Refining a nanobody against ribosomal protein bS20

The target was bS20, a protein of the small subunit of the bacterial ribosome. The binding site was a largely helical surface that mixed charged side chains with small polar and hydrophobic ones. The binder was a nanobody of 117 residues, numbered sequentially along its chain rather than by an antibody convention.

Target sequence: MATHKSAEKRARQTIVRNQRNRQVMSTMKTAIRKLRDAIESKQLDKLDELFRETQSVIAVTRRKGVIHANNMARRISRLSAQVKKAKGVAK

Starting nanobody: QVQLVESGGGLVQSGDSLRLSCTASGRTSSIYLMGWYRQAPGKRRELVADILSSGATDYADSVKGRFTISRDNTKDTVYLQMNSLKPEDTAVYYCNALLRPDWEQYWGKGTQVTVSS

In silico complex, binder last:
Amino acid sequence: MATHKSAEKRARQTIVRNQRNRQVMSTMKTAIRKLRDAIESKQLDKLDELFRETQSVIAVTRRKGVIHANNMARRISRLSAQVKKAKGVAK
Amino acid sequence: QVQLVESGGGLVQSGDSLRLSCTASGRTSSIYLMGWYRQAPGKRRELVADILSSGATDYADSVKGRFTISRDNTKDTVYLQMNSLKPEDTAVYYCNALLRPDWEQYWGKGTQVTVSS
């Protein structure tokens, strides 16, 4: 069975990884919020750049192992539809 | 990476104003946004205000109309003008920067703001 010190090491590693994951998730949520705020404010001249940047953040979040590829695909698809709707292109 | 240095904190009375500043150095051309968070004892760190490299600003509801975030012409220094301070604004205020393309966050060491009644 795992030793007391082994269990302690795993607990410390879990705490550090969870803190890292929360920071990475926070970054992704910030980018998504900025894009959604631009959509709601009808800042159409900025949408393409913000969408590209938000896609990059979501991709980095997946690369860091914080979200699965399926989660990334769903988020990007939903955001793409919102951007197209805001630009007057129905999806 | 960047380094962030805050200044301007202190002890003031309710109704007073303070101006915080944060100067970034290092790879500042990679900064996507800069902003301010605060943390009171026993509470979670919360966003106060941020400003995108494009100039777009955002504020927490609790500070709208009282606080203003701005930056200098070089875009390396951001300011938080805090007017009509309340005891509820007492916290450590942290400068934050988010850099692209790796989307890493950077934090200052924090500056204490204390508002007495």
């Amino acid at each position: 069975m795992a030793t007391h010190k082994s269990a302690e090491k795993r607990a410390r590693q879990t705490i550090v990884r969870n803190q890292r994951n929360r920071q990475v998730m926070s970054t992704m949520k910030t980018a998504i919020r900025k894009l959604r705020d631009a959509i709601e404010s009808k800042q159409l001249d900025k949408l393409d750049e913000l969408f590209r940047e938000t896609q990059s953040v979501i991709a980095v979040t997946r690369r860091k192992g914080v979200i699965h590829a399926n989660n990334m695909a769903r988020r990007i698809s939903r955001l793409s539809a919102q951007v197209k709707k805001a630009k007057g292109v129905a999806k | 990476q960047v380094q962030l240095v805050e200044s301007g904190g202190g002890l003031v009375q309710s109704g007073d104003s303070l101006r915080l500043s944060c100067t970034a150095s290092g790879r500042t051309s990679s900064i996507y946004l800069m902003g301010w968070y605060r943390q009171a004892p026993g509470k979670r760190r919360e966003l106060v205000a941020d400003i995108l490299s494009s100039g777009a600003t955002d504020y927490a509801d609790s500070v709208k109309g009282r606080f203003t975030i701005s930056r200098d012409n070089t875009k390396d220094t951001v300011y938080l003008q805090m007017n009509s301070l309340k005891p509820e604004d007492t916290a450590v205020y942290y400068c934050n920067a988010l850099l692209r393309p790796d989307w890493e966050q950077y934090w200052g060491k924090g500056t204490q703001v204390t508002v007495s009644s």

All structures and effects described here were predicted by a structural model and, though plausible, have not been verified by experiment. Each round mutated the baseline, meaning the best design up to that point, and was judged against it.

In round 1, Asp58 to Tyr in CDR2 and Pro101 to His in CDR3 were predicted to impair binding. Asp58 had formed a salt bridge with target Arg33, while sitting near the like charge of target Asp37. Pro101 had only grazed target Ser56 and Val60. The variant could not be placed reliably on the target, and neither mutation could be singled out as the cause.

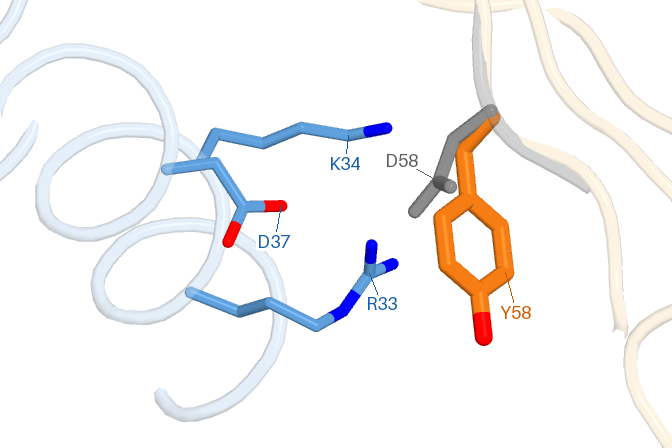
Asp58 to Tyr, overlaid on the baseline pose, with the old side chain gray, the new one orange and target Arg33, Lys34 and Asp37 blue. Each close-up shows one of several predicted models, with close polar atoms joined by dashes; some don't hold up in repeat predictions, and the text doesn't count them.

Round 2 changed Tyr32 to Phe in CDR1, and the modelled complex appeared less stable than the baseline. The tyrosine had rested against target Glu53. Phenylalanine kept the ring but gave no dependable binding geometry, suggesting that a polar group mattered beside this acidic residue.

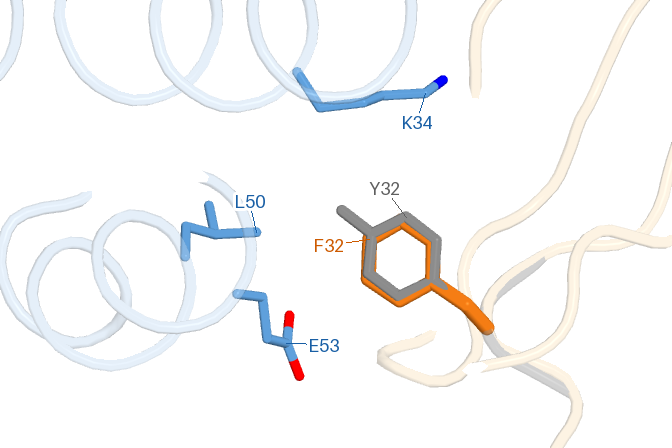
Tyr32 to Phe, overlaid on the baseline pose, with target Lys34, Leu50 and Glu53.

With Tyr32 to Leu in round 3, predicted binding dropped. Leucine offered target Glu53 neither a flat ring nor a polar group, and the model found no convincing arrangement for the complex.

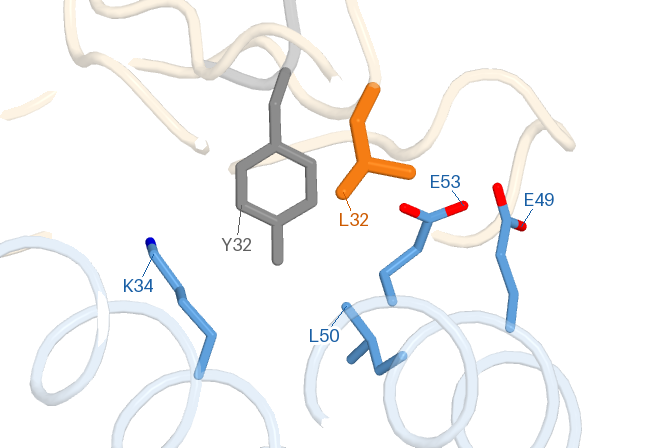
Tyr32 to Leu, with target Lys34, Glu49, Leu50 and Glu53.

Round 4 combined Tyr32 to Phe with Arg100 to Tyr in CDR3, a pair expected to weaken binding. Both original residues had met target Glu53, the arginine through a salt bridge. The binder's position became uncertain, as it had with Phe32 alone, so little could be learned about Tyr100.

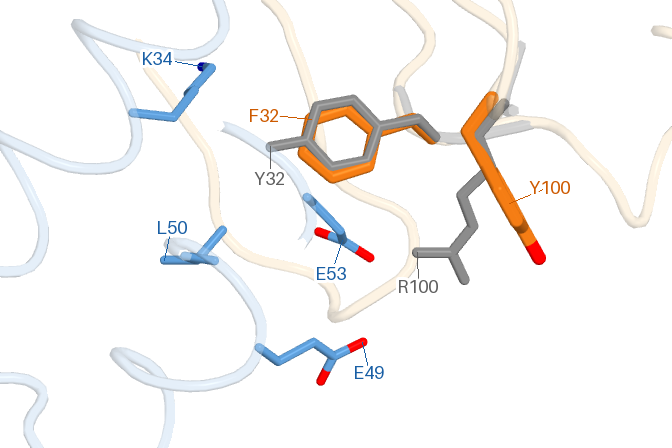
Tyr32 to Phe and Arg100 to Tyr, overlaid on the baseline pose, with target Lys34, Glu49, Leu50 and Glu53.

The Asp58 to Asn variant of round 5 reduced computed binding. An amide of similar size removed the charge next to target Asp37, but it could not form the salt bridge to target Arg33. No reliable complex emerged, so neutralizing this position was not sufficient here.

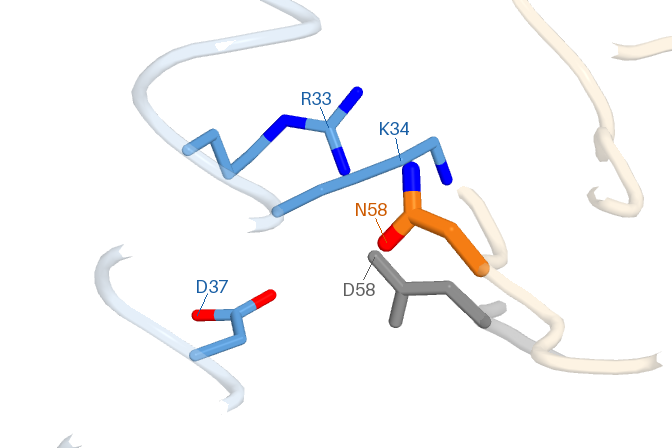
Asp58 to Asn, with target Arg33, Lys34 and Asp37.

In round 6, Tyr32 to Val together with Glu104 to Leu in CDR3 impaired predicted binding. The pair removed both the ring against target Glu53 and a salt bridge to target Lys64. Either loss might have explained why the model could not settle on a placement.

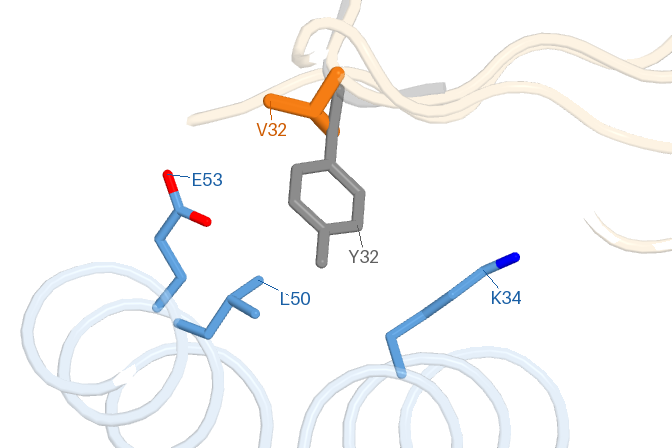
Tyr32 to Val, overlaid on the baseline pose, with target Lys34, Leu50 and Glu53.

Carrying Tyr32 to Ile in round 7, the complex appeared less stable in the model. As with leucine, the docking was unreliable. A branched hydrocarbon seemed a poor substitute for the ring beside target Glu53.

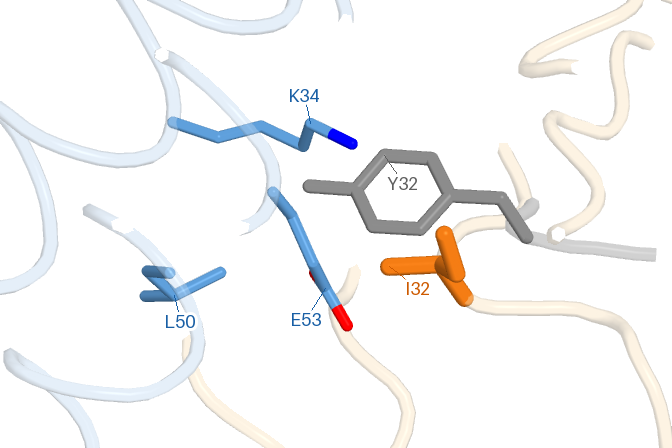
Tyr32 to Ile, with target Lys34, Leu50 and Glu53.

Round 8 introduced Trp103 to Ser in CDR3, and predicted binding fell. The tryptophan had covered target Glu53, Ser56, Val57 and Val60 and had hydrogen bonded to that serine. A small side chain could not span such a patch, which probably explained why no trustworthy complex was found.

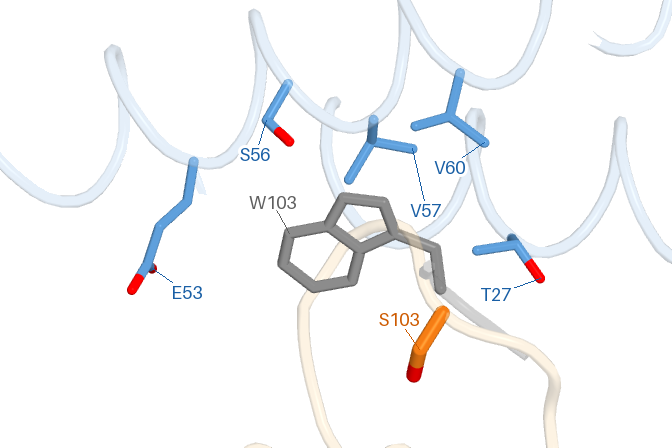
Trp103 to Ser, overlaid on the baseline pose, with target Thr27, Glu53, Ser56, Val57 and Val60.

In round 9, Tyr32 to Arg with Glu104 to Ser was expected to make binding weaker. Arginine might in principle have paired with target Glu53, but the variant also gave up the salt bridge to target Lys64. Its placement was uncertain, and the two effects could not be separated.

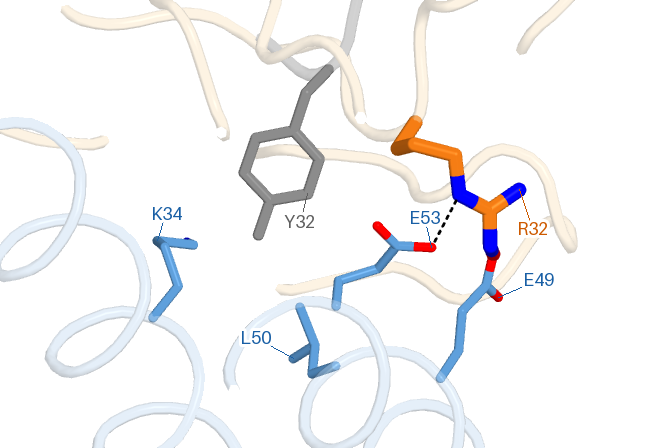
Tyr32 to Arg, with target Lys34, Glu49, Leu50 and Glu53.

The Tyr32 to Trp variant of round 10 greatly improved predicted binding. Where tyrosine had leaned on target Glu53, tryptophan lay against target Ala31, Lys34 and Glu53 and hydrogen bonded to the glutamate. The neighboring binder residue Leu33 also reached target Lys34, although binder Asp102 lost a backbone hydrogen bond to target Lys64. The indole apparently supplied what the other replacements had lacked: a broad ring combined with a hydrogen bond donor. This variant became the baseline.

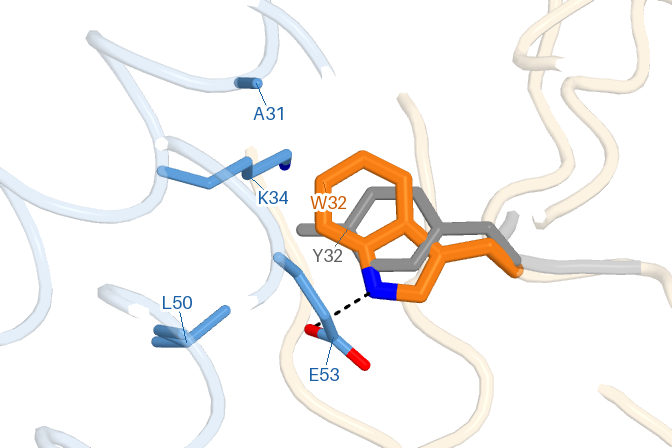
Tyr32 to Trp, with target Ala31, Lys34, Leu50 and Glu53.

Swapped into this baseline in round 11, Asp58 to Ser boosted computed binding. The salt bridge to target Arg33 and the repulsion from target Asp37 gave way to hydrogen bonds with target Lys34 and Asp37. Binder Leu47, Asp50 and Leu52 gained packing on target Arg33, Lys34 and Leu50, respectively, while binder Arg100 lost a salt bridge to target Glu49 and Trp103 drew away from target Glu53. A short hydroxyl, able to donate and accept hydrogen bonds, seemed to suit the mixed charges better than asparagine had, although asparagine had been tried before Trp32 was present. Ser58 was carried forward.

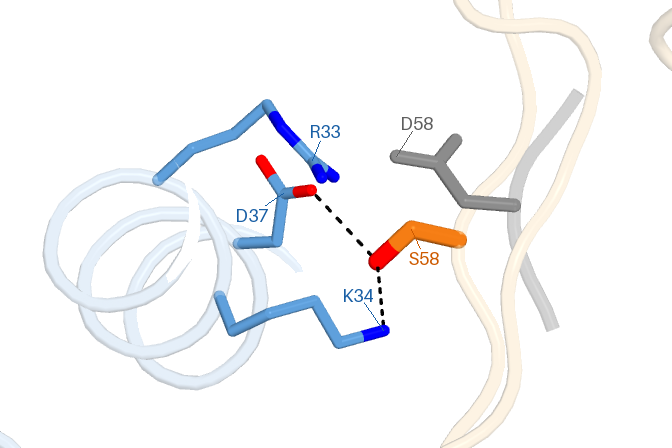
Asp58 to Ser, with target Arg33, Lys34 and Asp37.

With Ala56 to Ser in CDR2 in round 12, the modelled complex appeared about as stable as the baseline. Alanine had only brushed target Lys34 and Gln43, whereas the serine variant made a backbone hydrogen bond to the lysine and a hydrogen bond to the glutamine. These contacts did not translate into a gain, and Ala56 was retained.

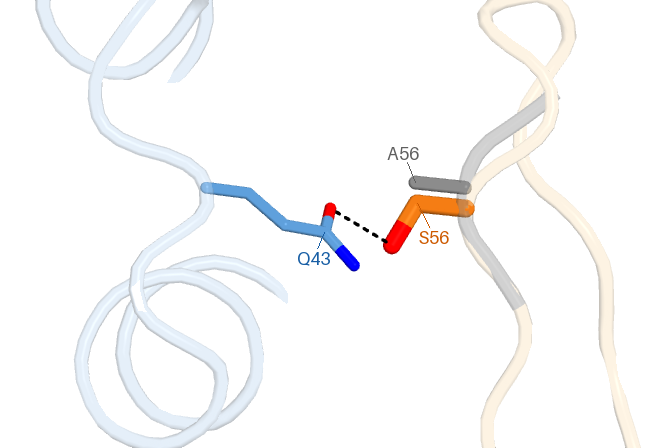
Ala56 to Ser, with target Gln43.

Given Leu98 to Pro in CDR3 in round 13, predicted binding dropped sharply. Proline still touched target Thr27, and binder Trp103 regained target Glu53. However, binder Leu33 lost its contact with target Lys34, and target Arg33 lost both the packing of binder Leu47 and the salt bridge from binder Asp50. Proline restricts the backbone and lacks an amide hydrogen, so it may have disturbed the base of the loop and the surface around it.

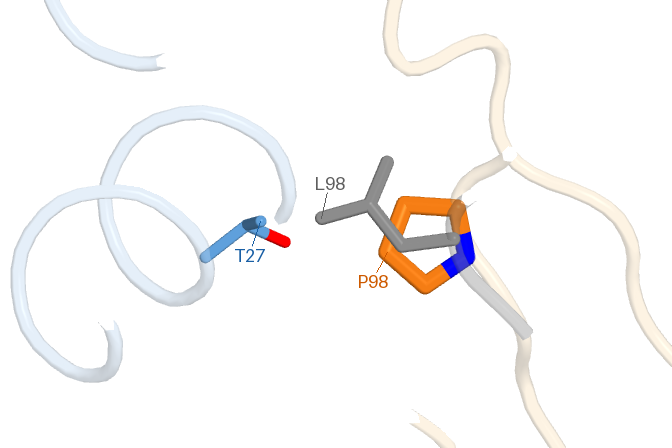
Leu98 to Pro, with the baseline binder overlaid on the new pose and target Thr27 shown.

Round 14 tested Arg100 to Tyr alone, which was expected to weaken binding. The ring lay against target Glu53 but could not replace the salt bridge. Nearby packing was reshuffled: binder Leu98 gained target Thr30, for example, while binder Trp32 and Leu52 lost target Leu50. Charge pairing appeared to be worth more here than an aromatic contact.

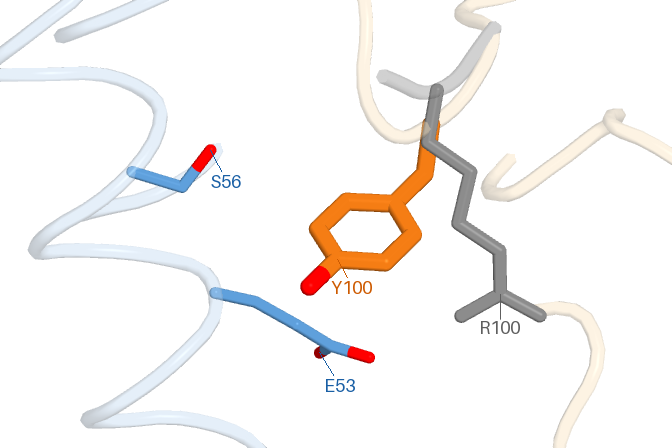
Arg100 to Tyr, with target Glu53 and Ser56.

In round 15, Asp50 to Tyr in CDR2 together with Trp103 to Lys greatly reduced computed binding. Tyr50 still lay against target Lys34, but the salt bridges to that lysine and to target Arg33 were gone. Lys103 kept only target Val60 from the tryptophan's patch. The binder shifted, gaining contacts with target Glu49 while its Trp32 lost the hydrogen bond to target Glu53. Both mutations removed substantial interactions, so their shares of the loss were unknown.

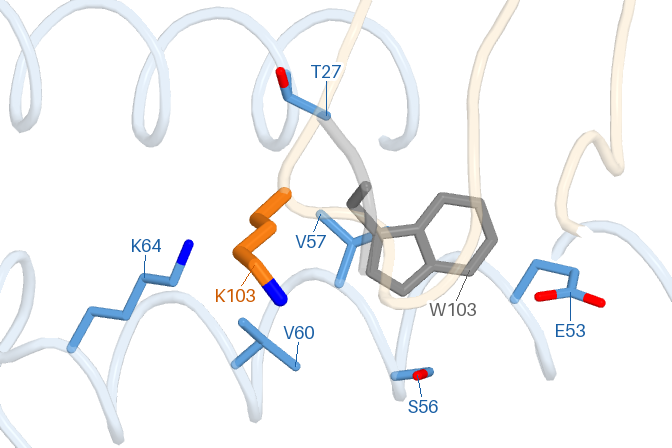
Trp103 to Lys, with target Thr27, Glu53, Ser56, Val57, Val60 and Lys64.

Ser58 to Gly, in round 16, was predicted to impair binding severely. Glycine had no hydroxyl to offer target Lys34 and Asp37, and the complex could no longer be modelled with confidence. This suggested that serine had contributed more than small size and a lack of charge, although added backbone flexibility might also have hurt.

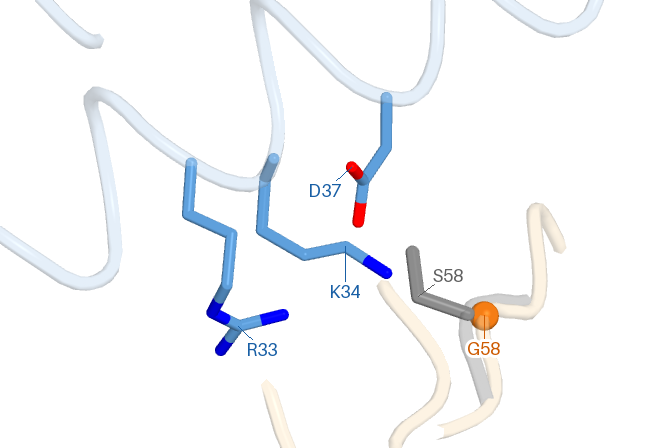
Ser58 to Gly, overlaid on the baseline pose, with target Arg33, Lys34 and Asp37.

Carrying Thr57 to Ile in CDR2 and Leu98 to Ile in round 17, the modelled complex appeared more stable than the baseline. Binder position 57 made only glancing contact with target Lys34 before and after, whereas Ile98 extended the leucine's packing from target Thr27 to Thr30. Binder Trp103 returned to target Glu53, while Trp32 lost contact with target Leu50. The contacts pointed toward position 98, but neither mutation was tested alone. Both were kept.

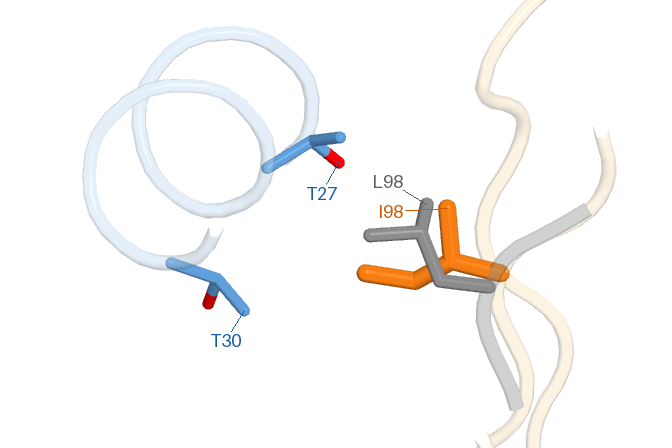
Leu98 to Ile, with target Thr27 and Thr30.

The best design therefore carried Tyr32 to Trp, Thr57 to Ile, Asp58 to Ser and Leu98 to Ile. It was predicted to bind far better than the starting nanobody, and its interface was modelled with confidence.

Final nanobody: QVQLVESGGGLVQSGDSLRLSCTASGRTSSIWLMGWYRQAPGKRRELVADILSSGAISYADSVKGRFTISRDNTKDTVYLQMNSLKPEDTAVYYCNAILRPDWEQYWGKGTQVTVSS

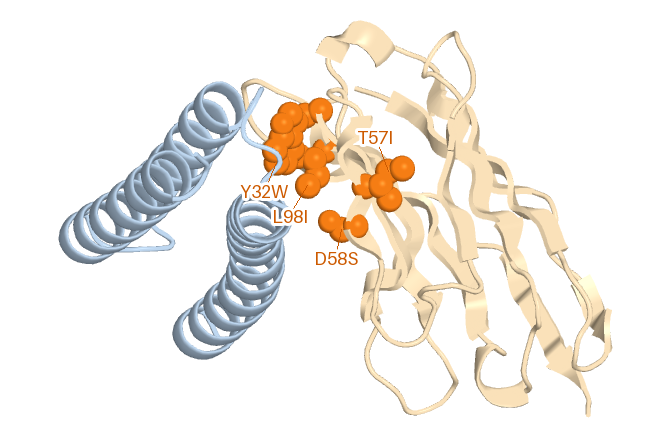
The whole final complex, with the target pale blue, the binder pale orange and the side chains that differ from the start as orange spheres.

For this target, the predictions favored tryptophans at binder positions 32 and 103, the first against target Ala31 and Glu53 and the second across target Glu53, Ser56, Val57 and Val60, each also making a hydrogen bond. They favored a positive charge at binder position 100 to pair with target Glu53, a small hydroxyl at 58 between target Lys34 and Asp37, and a branched hydrophobic residue at 98 against target Thr27 and Thr30. Binder Asp50, facing target Arg33 and Lys34, and binder Glu104, facing target Lys64, seemed worth keeping acidic, although each was changed only alongside another mutation. The substitutions to avoid, according to the model, were purely nonpolar side chains at binder position 32, asparagine or glycine at 58, proline at 98, tyrosine at 100 and a small residue such as serine at 103.